Side-chain choices in a minibinder against a Streptomyces Tat pathway signal sequence domain protein

The binder covers a surface of proline-rich loops, strands bearing arginines and a phenylalanine, and a small piece of helix. This surface belongs to the target, a Tat pathway signal sequence domain protein from Streptomyces. All structures and binding effects described here, however plausible, are computed rather than measured.

Target sequence: MVTQPEDQGRDVVENVGADRPLLGERWRALSRRARMTIAVSSGSVALGAVLGYVAATRPPPPPPDPVAATTVRITGVQMPQGSSLDFGVTIRIASASAVTLTGSRQGYDGFLQTRPVPVAVLPPGRALVLHTRLNVYCQLPLPPPGTPLLFVTVRNDRREGRAPVVPTAAQTAAIDDAVQRICVH

Starting binder, 64 residues: EPEKYKGMTPAQRRAYIKHYARVANVEAALNGAKGPPYRPEGWTKEDEEDYEALVRAKRAQRAQ

Predicted starting complex, target first:
């Protein structure tokens, strides 16, 4: 009879220090539930370690699009002083992620930027207030509503783009007044 | 309107028309128009990029 009944499991209780089974023998002496528990637990730990290694070694996600992260709005329009041919514009620039301002370009041929946007680093959650002036070319009409005054160049480590500076309806009316003072006077 | 072009040189008129077209193209894109924008005479690669930047910014603003 080759069957080894569970009564031989009492021999485990009778085993004294002289009976030193190898790890393989101790593994086989464990109950089926104990072996399954150890195997499942060890497999779970190994799987967790593999998944953790894969997650920890994944390439970092690309940085956000700097244009999408940047909010640019006009916060003020200043009338021309005396016989000046330009008007002032105050711009607030804020970003959800780190961006660098590297320049600007006029958005309408009739409004020529006379003061460049400085090169500046903008940390996340911070705002920068810039003052610039636009010279009016009176031979061109007012721009269509919704026309950007400027495009501000923003970049991060991977991408560069242009953020438009678009006046509101109220600001467009203020600009119209400024242009009238410059060109009709 | 024709009156807003009065007194412009042909080059000035072409420049103004492309700015008007860009605004109209942006509004069309935001309203779901498909396909390429209308490109008047003198439309450059820079005008295309400005159009795309403006559409992207307006869409991001509306998504908020």
């Amino acid at each position: 009879m080759v069957t080894q009944p569970e009564d031989q499991g009492r021999d485990v209780v009778e085993n004294v220090g002289a009976d030193r089974p190898l790890l393989g023998e101790r593994w086989r002496a464990l109950s089926r539930r104990a072996r399954m528990t150890i195997a499942v637990s060890s497999g779970s730990v190994a799987l967790g370690a593999v998944l953790g290694y894969v997650a920890a070694t994944r390439p970092p996600p690309p940085p956000p699009d700097p244009v999408a992260a940047t909010t640019v709005r006009i916060t003020g329009v200043q009338m021309p002083q005396g016989s000046s041919l330009d008007f002032g514009v105050t711009i607030r620039i804020a970003s959800a992620s780190a961006v660098t301002l590297t320049g600007s370009r006029q958005g309408y041929d009739g409004f020529l930027q006379t003061r460049p946007v400085p090169v500046a680093v903008l940390p996340p959650g911070r705002a920068l207030v810039l003052h610039t002036r636009l010279n009016v070319y009176c031979q061109l009409p007012l721009p269509p509503p919704g026309t950007p005054l400027l495009f501000v160049t923003v970049r991060n480590d991977r991408r560069e783009g242009r953020a438009p500076v678009v006046p509101t309806a109220a600001q467009t009316a203020a600009i119209d007044d400024a242009v009238q003072r410059i060109c009709v006077h | 309107e024709p009156e807003k072009y009065k007194g412009m040189t042909p080059a000035q008129r072409r420049a103004y028309i492309k700015h008007y077209a860009r605004v109209a193209n942006v509004e069309a894109a935001l309203n779901g128009a498909k396909g390429p924008p209308y490109r008047p005479e003198g439309w450059t690669k820079e005008d295309e990029e400005d159009y795309e930047a403006l559409v992207r910014a307006k869409r991001a603003q509306r998504a908020q």

The binder's first helix lays Tyr16, His19 and Tyr20 against the target's loops, while its second brings acidic side chains to target Arg105 and Arg162. Each variant is made by editing the template, meaning the best binder so far.

What does Lys58→Ile do in the second helix, where the lysine only brushes target Val166?

Prediction: The variant is superior by the score and becomes the template. Ile58 makes no lasting contact. Binder His19 gains contact with target Pro144, while hydrogen bonds to target Tyr137 and Gly107 disappear. These changes do not readily explain the gain.

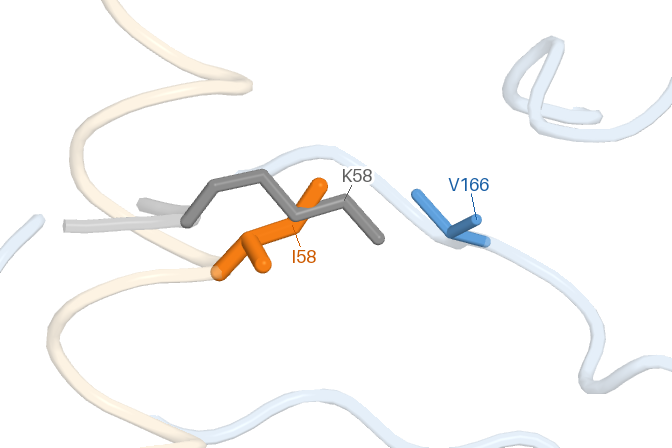
Lys58→Ile near target Val166, with the old side chain gray, the new one orange and target residues blue. Here and below, any dashes link polar atoms that lie close in one sampled model; some don't hold up in repeat predictions, and the text doesn't count them.

Binder Asp50, in the second helix, forms salt bridges with target Arg105 and Arg162 and rests on target Phe151. How does Asp50→Glu fare?

Prediction: Predicted binding is far weaker, and the template stays. The variant cannot be placed on the target with confidence. Since glutamate keeps the charge, the site probably depends on the shorter reach of aspartate.

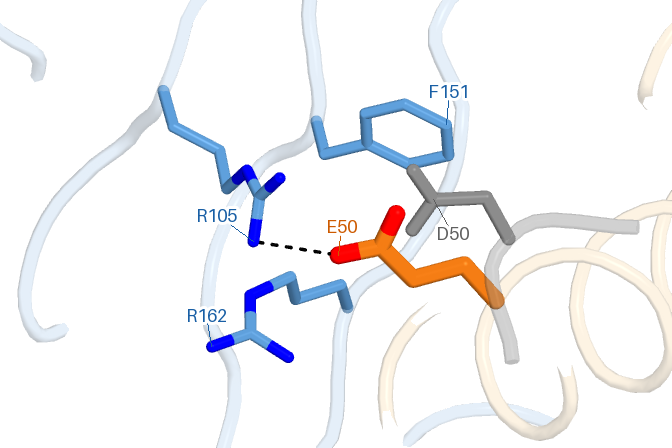
Asp50→Glu with target Arg105, Phe151 and Arg162.

In the first helix, His19 lies against target Tyr108 and Pro144, and Val23 grazes the target loop from Pro144 to Thr147. What follows from His19→Asn with Val23→Tyr?

Prediction: The pair comes out level in the prediction and is not kept. Asn19 retains only target Pro144, while Tyr23 meets target Pro144 and Pro145. The added ring may offset the lost contact, but neither edit is tested alone.

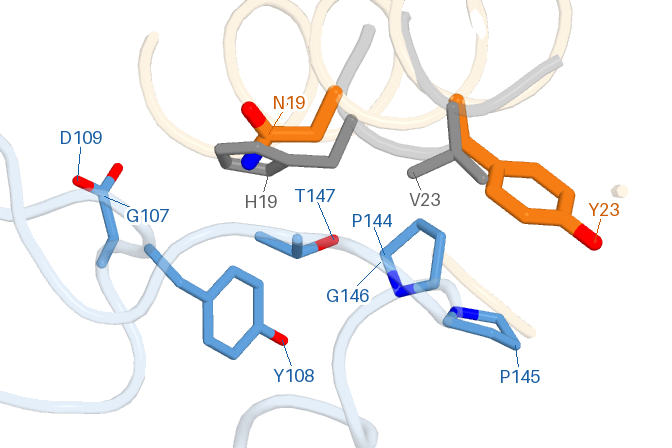
His19→Asn and Val23→Tyr with target Tyr108, Pro144, Pro145 and their neighbours.

Binder Lys4, in a loop, leans on target Pro141. What is the effect of Lys4→Tyr?

Prediction: Predicted binding is about the same, so lysine stays. Tyrosine touches the same proline. Aromatic rings often stack well on proline, but here the lysine's hydrocarbon stem may serve equally well.

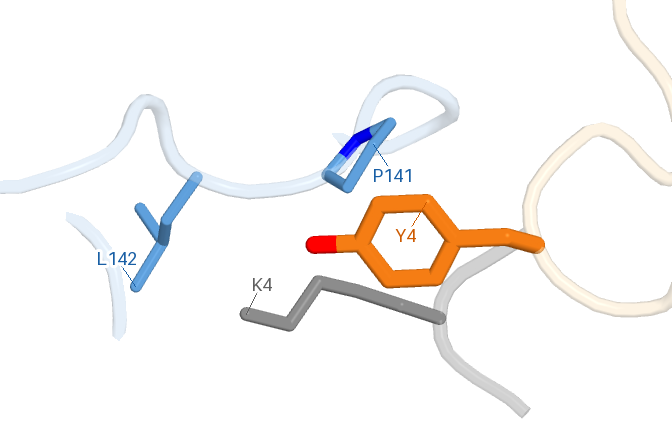
Lys4→Tyr beside target Pro141 and Leu142.

What happens when Asp50→His replaces the acid that pairs with target Arg105 and Arg162 and contacts target Phe151?

Prediction: The variant is far less likely to bind, by the model, and is set aside. No reliable bound arrangement emerges. Histidine is bulkier and lacks the negative charge, so this result and the glutamate one together suggest a need for a short acid.

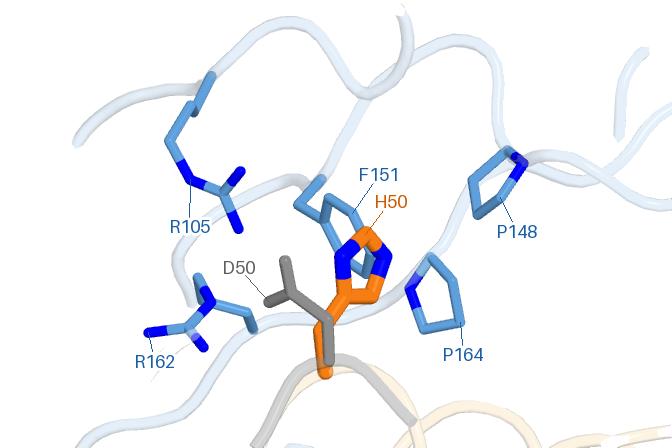
Asp50→His, laid onto the template's pose, with target Arg105, Phe151 and Arg162.

Arg22 in the first helix just reaches target Gly107, and Glu52 in the second has no stable target partner. How does Arg22→Met with Glu52→Lys compare?

Prediction: The pair is predicted to strengthen binding, and both edits enter the template. Neither new side chain holds a target contact. Binder Ala53 now meets target Pro164, while binder Glu49 loses its salt bridge to target Arg162. The benefit may be indirect, through how the helices sit, and cannot be assigned to either edit.

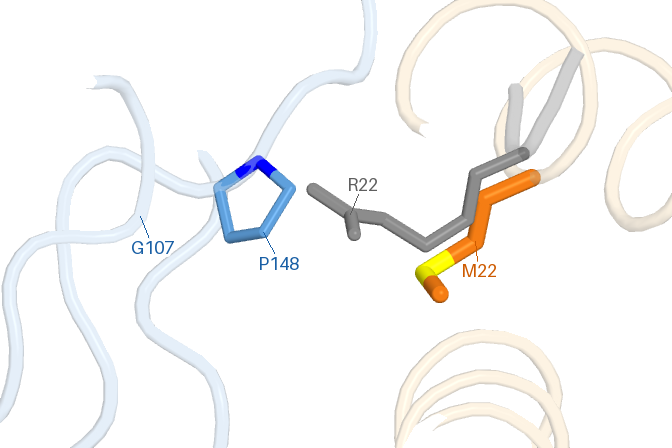
Arg22→Met with target Gly107 and Pro148.

In this template, Lys4 only skims target Pro141. What does Lys4→Phe change?

Prediction: The variant is equivalent by the score and is not adopted. Phenylalanine sits more fully against the proline, yet, as with tyrosine, a ring here seems to add little.

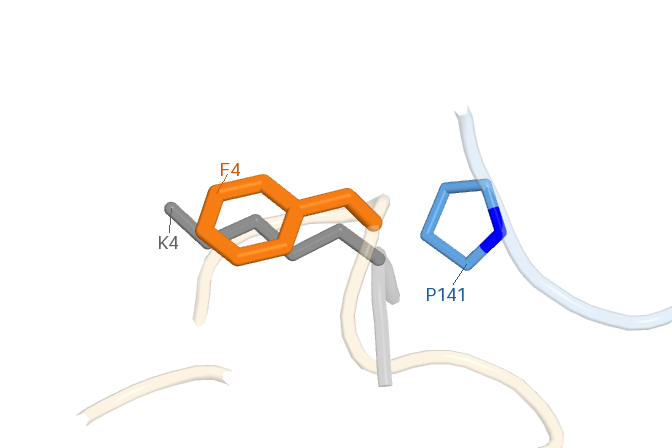
Lys4→Phe beside target Pro141.

Binder Met8, in the loop before the first helix, nestles against target Leu140 and Pro141. Where does Met8→Ser lead?

Prediction: The edit is predicted to weaken binding, so methionine remains. Serine has no steady hold on the target, and binder Tyr16 loses contact with target Pro144. A short polar side chain probably cannot cover the hydrophobic patch that methionine reaches.

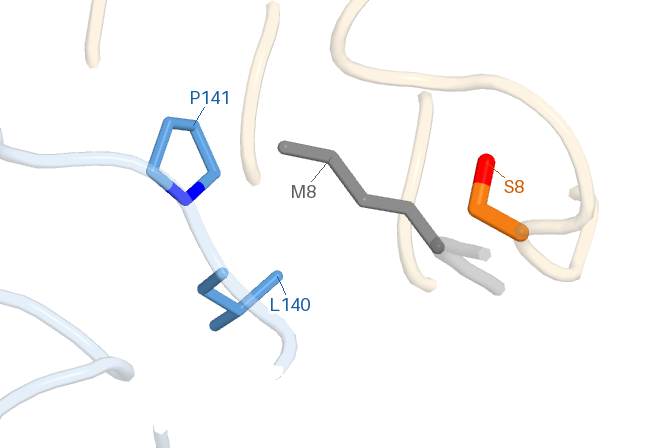
Met8→Ser with target Leu140 and Pro141.

Ala57, in the second helix, lightly touches target Pro164. How does Ala57→Ile turn out?

Prediction: It comes out far behind in the prediction, and alanine stays. Isoleucine does touch more of the target, reaching Val67, Ala163 and Pro164. Its branched bulk may keep the helix from seating properly, although the contacts alone do not establish this.

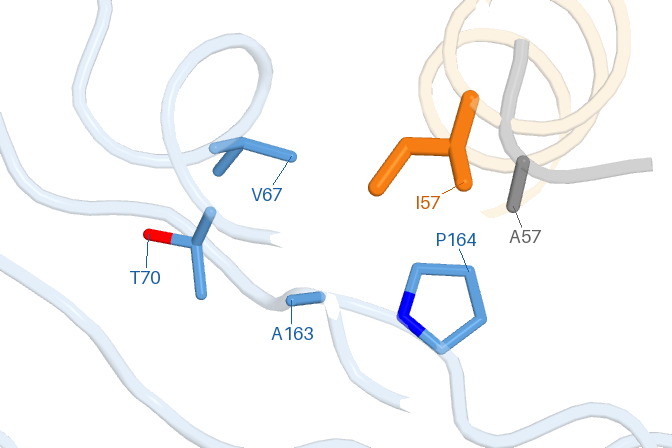
Ala57→Ile among target Val67, Thr70, Ala163 and Pro164.

Glu46, in the second helix, lies along target Arg162 and forms a salt bridge with it. What comes of Glu46→Tyr?

Prediction: The variant is about as likely to bind, by the model, and the template is unchanged. A backbone hydrogen bond to the same arginine replaces the salt bridge, suggesting that charge is more dispensable here than at binder position 50.

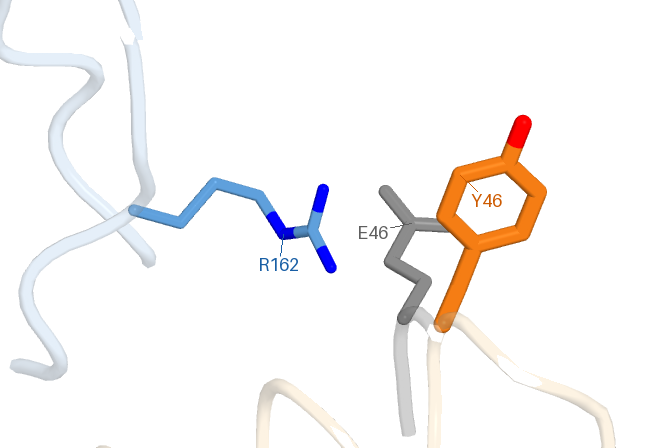
Glu46→Tyr beside target Arg162.

Binder Ile58 by now rests against target Val166. What does Ile58→Leu do?

Prediction: Predicted binding hardly moves, and isoleucine is retained. Leucine meets the same valine, so the position appears to accept either branching pattern in a hydrophobic side chain of this size.

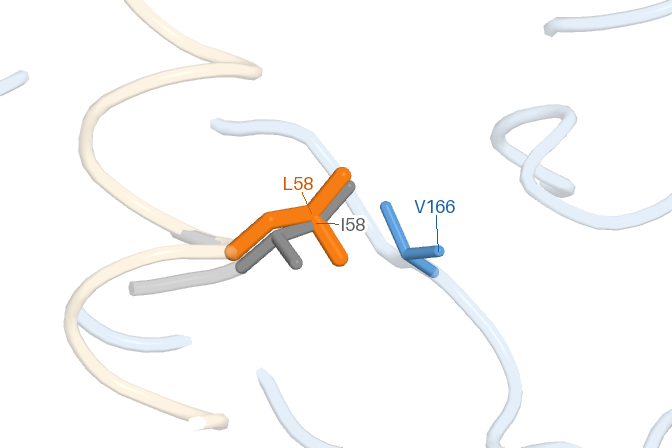
Ile58→Leu beside target Val166.

Tyr20, in the first helix, sits against target Pro144. How does Tyr20→Asn fare?

Prediction: The variant comes out ahead in the prediction and becomes the template. Asparagine still contacts the proline, and binder Leu54 gains target Phe151, though some contacts lapse, including the salt bridge from binder Asp50 to target Arg105. A smaller residue may let the binder settle more favorably.

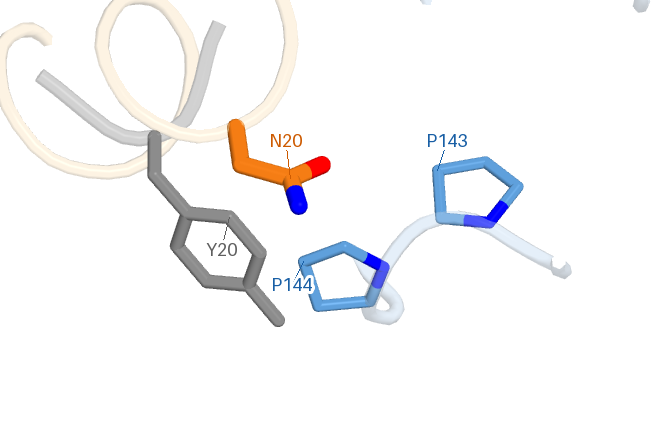
Tyr20→Asn with target Pro143 and Pro144.

Binder Asn20 touches target Pro144, and Leu54 in the second helix lies on target Phe151 and Pro164. What results from Asn20→Gly with Leu54→Met?

Prediction: The pair ties with the template by the score and is not kept. Gly20 loses the proline, Met54 adds target Thr147, and binder Tyr16 and His19 shift from target Tyr108 to Phe111. Gains and losses may cancel, but the separate effects are unknown.

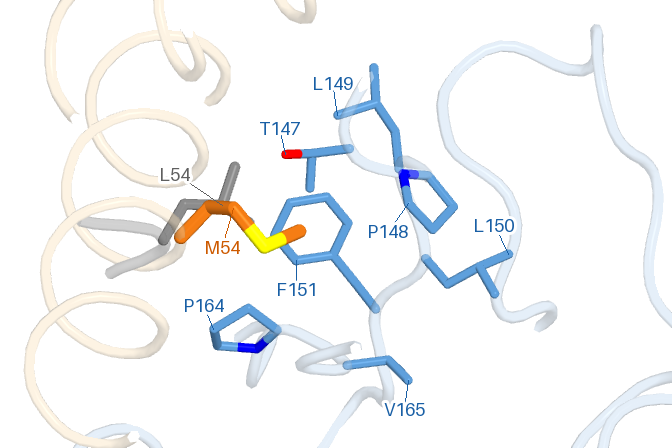
Leu54→Met with target Thr147, Phe151, Pro164 and nearby residues.

Ala15, in the first helix, makes glancing contact with target Tyr108 and Asp109. What is the effect of Ala15→Ser?

Prediction: Predicted binding is essentially unchanged, so alanine stays. Serine contacts target Asp109 and hydrogen-bonds to its backbone. That bond may merely repay the cost of taking both groups out of water.

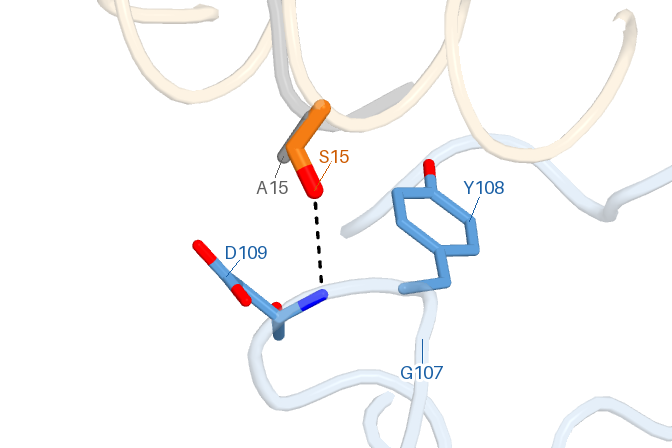
Ala15→Ser with target Gly107, Tyr108 and Asp109.

Also in the first helix, Tyr16 presses on target Tyr108 and Pro141, while Val23 scarcely reaches target Thr147. How does Tyr16→Met with Val23→Lys compare?

Prediction: The variant draws even in the prediction and is not carried forward. Met16 contacts target Leu140 instead. Lys23 hydrogen-bonds to the backbone of target Pro144 and Gly146 and reaches target Leu149. This hold on the loop might compensate for the lost ring, though the paired edits leave that open.

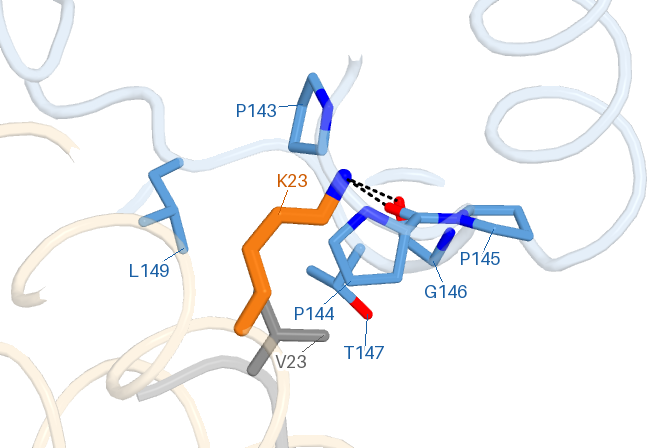
Val23→Lys beside the target loop containing Pro144, Gly146 and Leu149.

The best design overall is the template produced by Tyr20→Asn, which also carries Arg22→Met, Glu52→Lys and Lys58→Ile. Its predicted binding is far stronger than that of the start, and its interface is modelled with confidence.

Final binder: EPEKYKGMTPAQRRAYIKHNAMVANVEAALNGAKGPPYRPEGWTKEDEEDYKALVRAIRAQRAQ

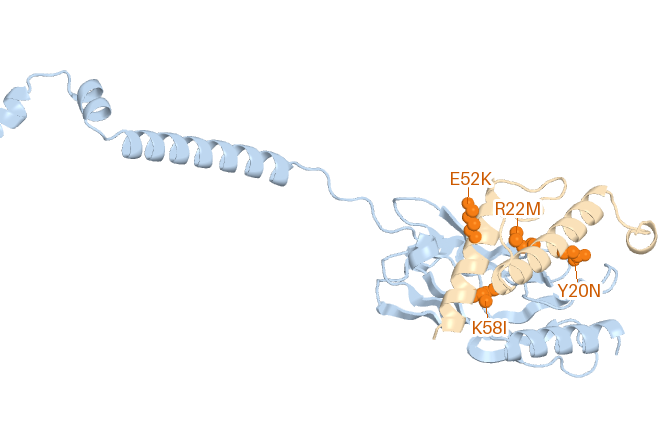
The whole final complex, with the target pale blue, the binder pale orange and side chains that differ from the start as orange spheres.

Along the target's strands, the predictions favor aspartate at binder position 50, paired with target Arg162 and resting on target Phe151. Nonpolar side chains continue this face, with binder Ala53 and Leu54 on target Pro164 and isoleucine or leucine at position 58 beside target Val166. Position 57 does much better with alanine than with isoleucine.

Along the target's loops, they favor a long hydrophobic residue such as methionine at binder position 8, next to target Pro141, and asparagine over tyrosine at position 20. Binder Tyr16 and His19 cover target Tyr108, though each can be replaced within a paired edit at no clear predicted cost. Binder Met22 and Lys52 are favored as a pair despite lacking steady contacts, whereas a ring at position 4 or a hydroxyl at position 15 adds little. The changes to avoid, by the model, are a longer or uncharged side chain at position 50, branched bulk at 57 and a small polar residue at 8.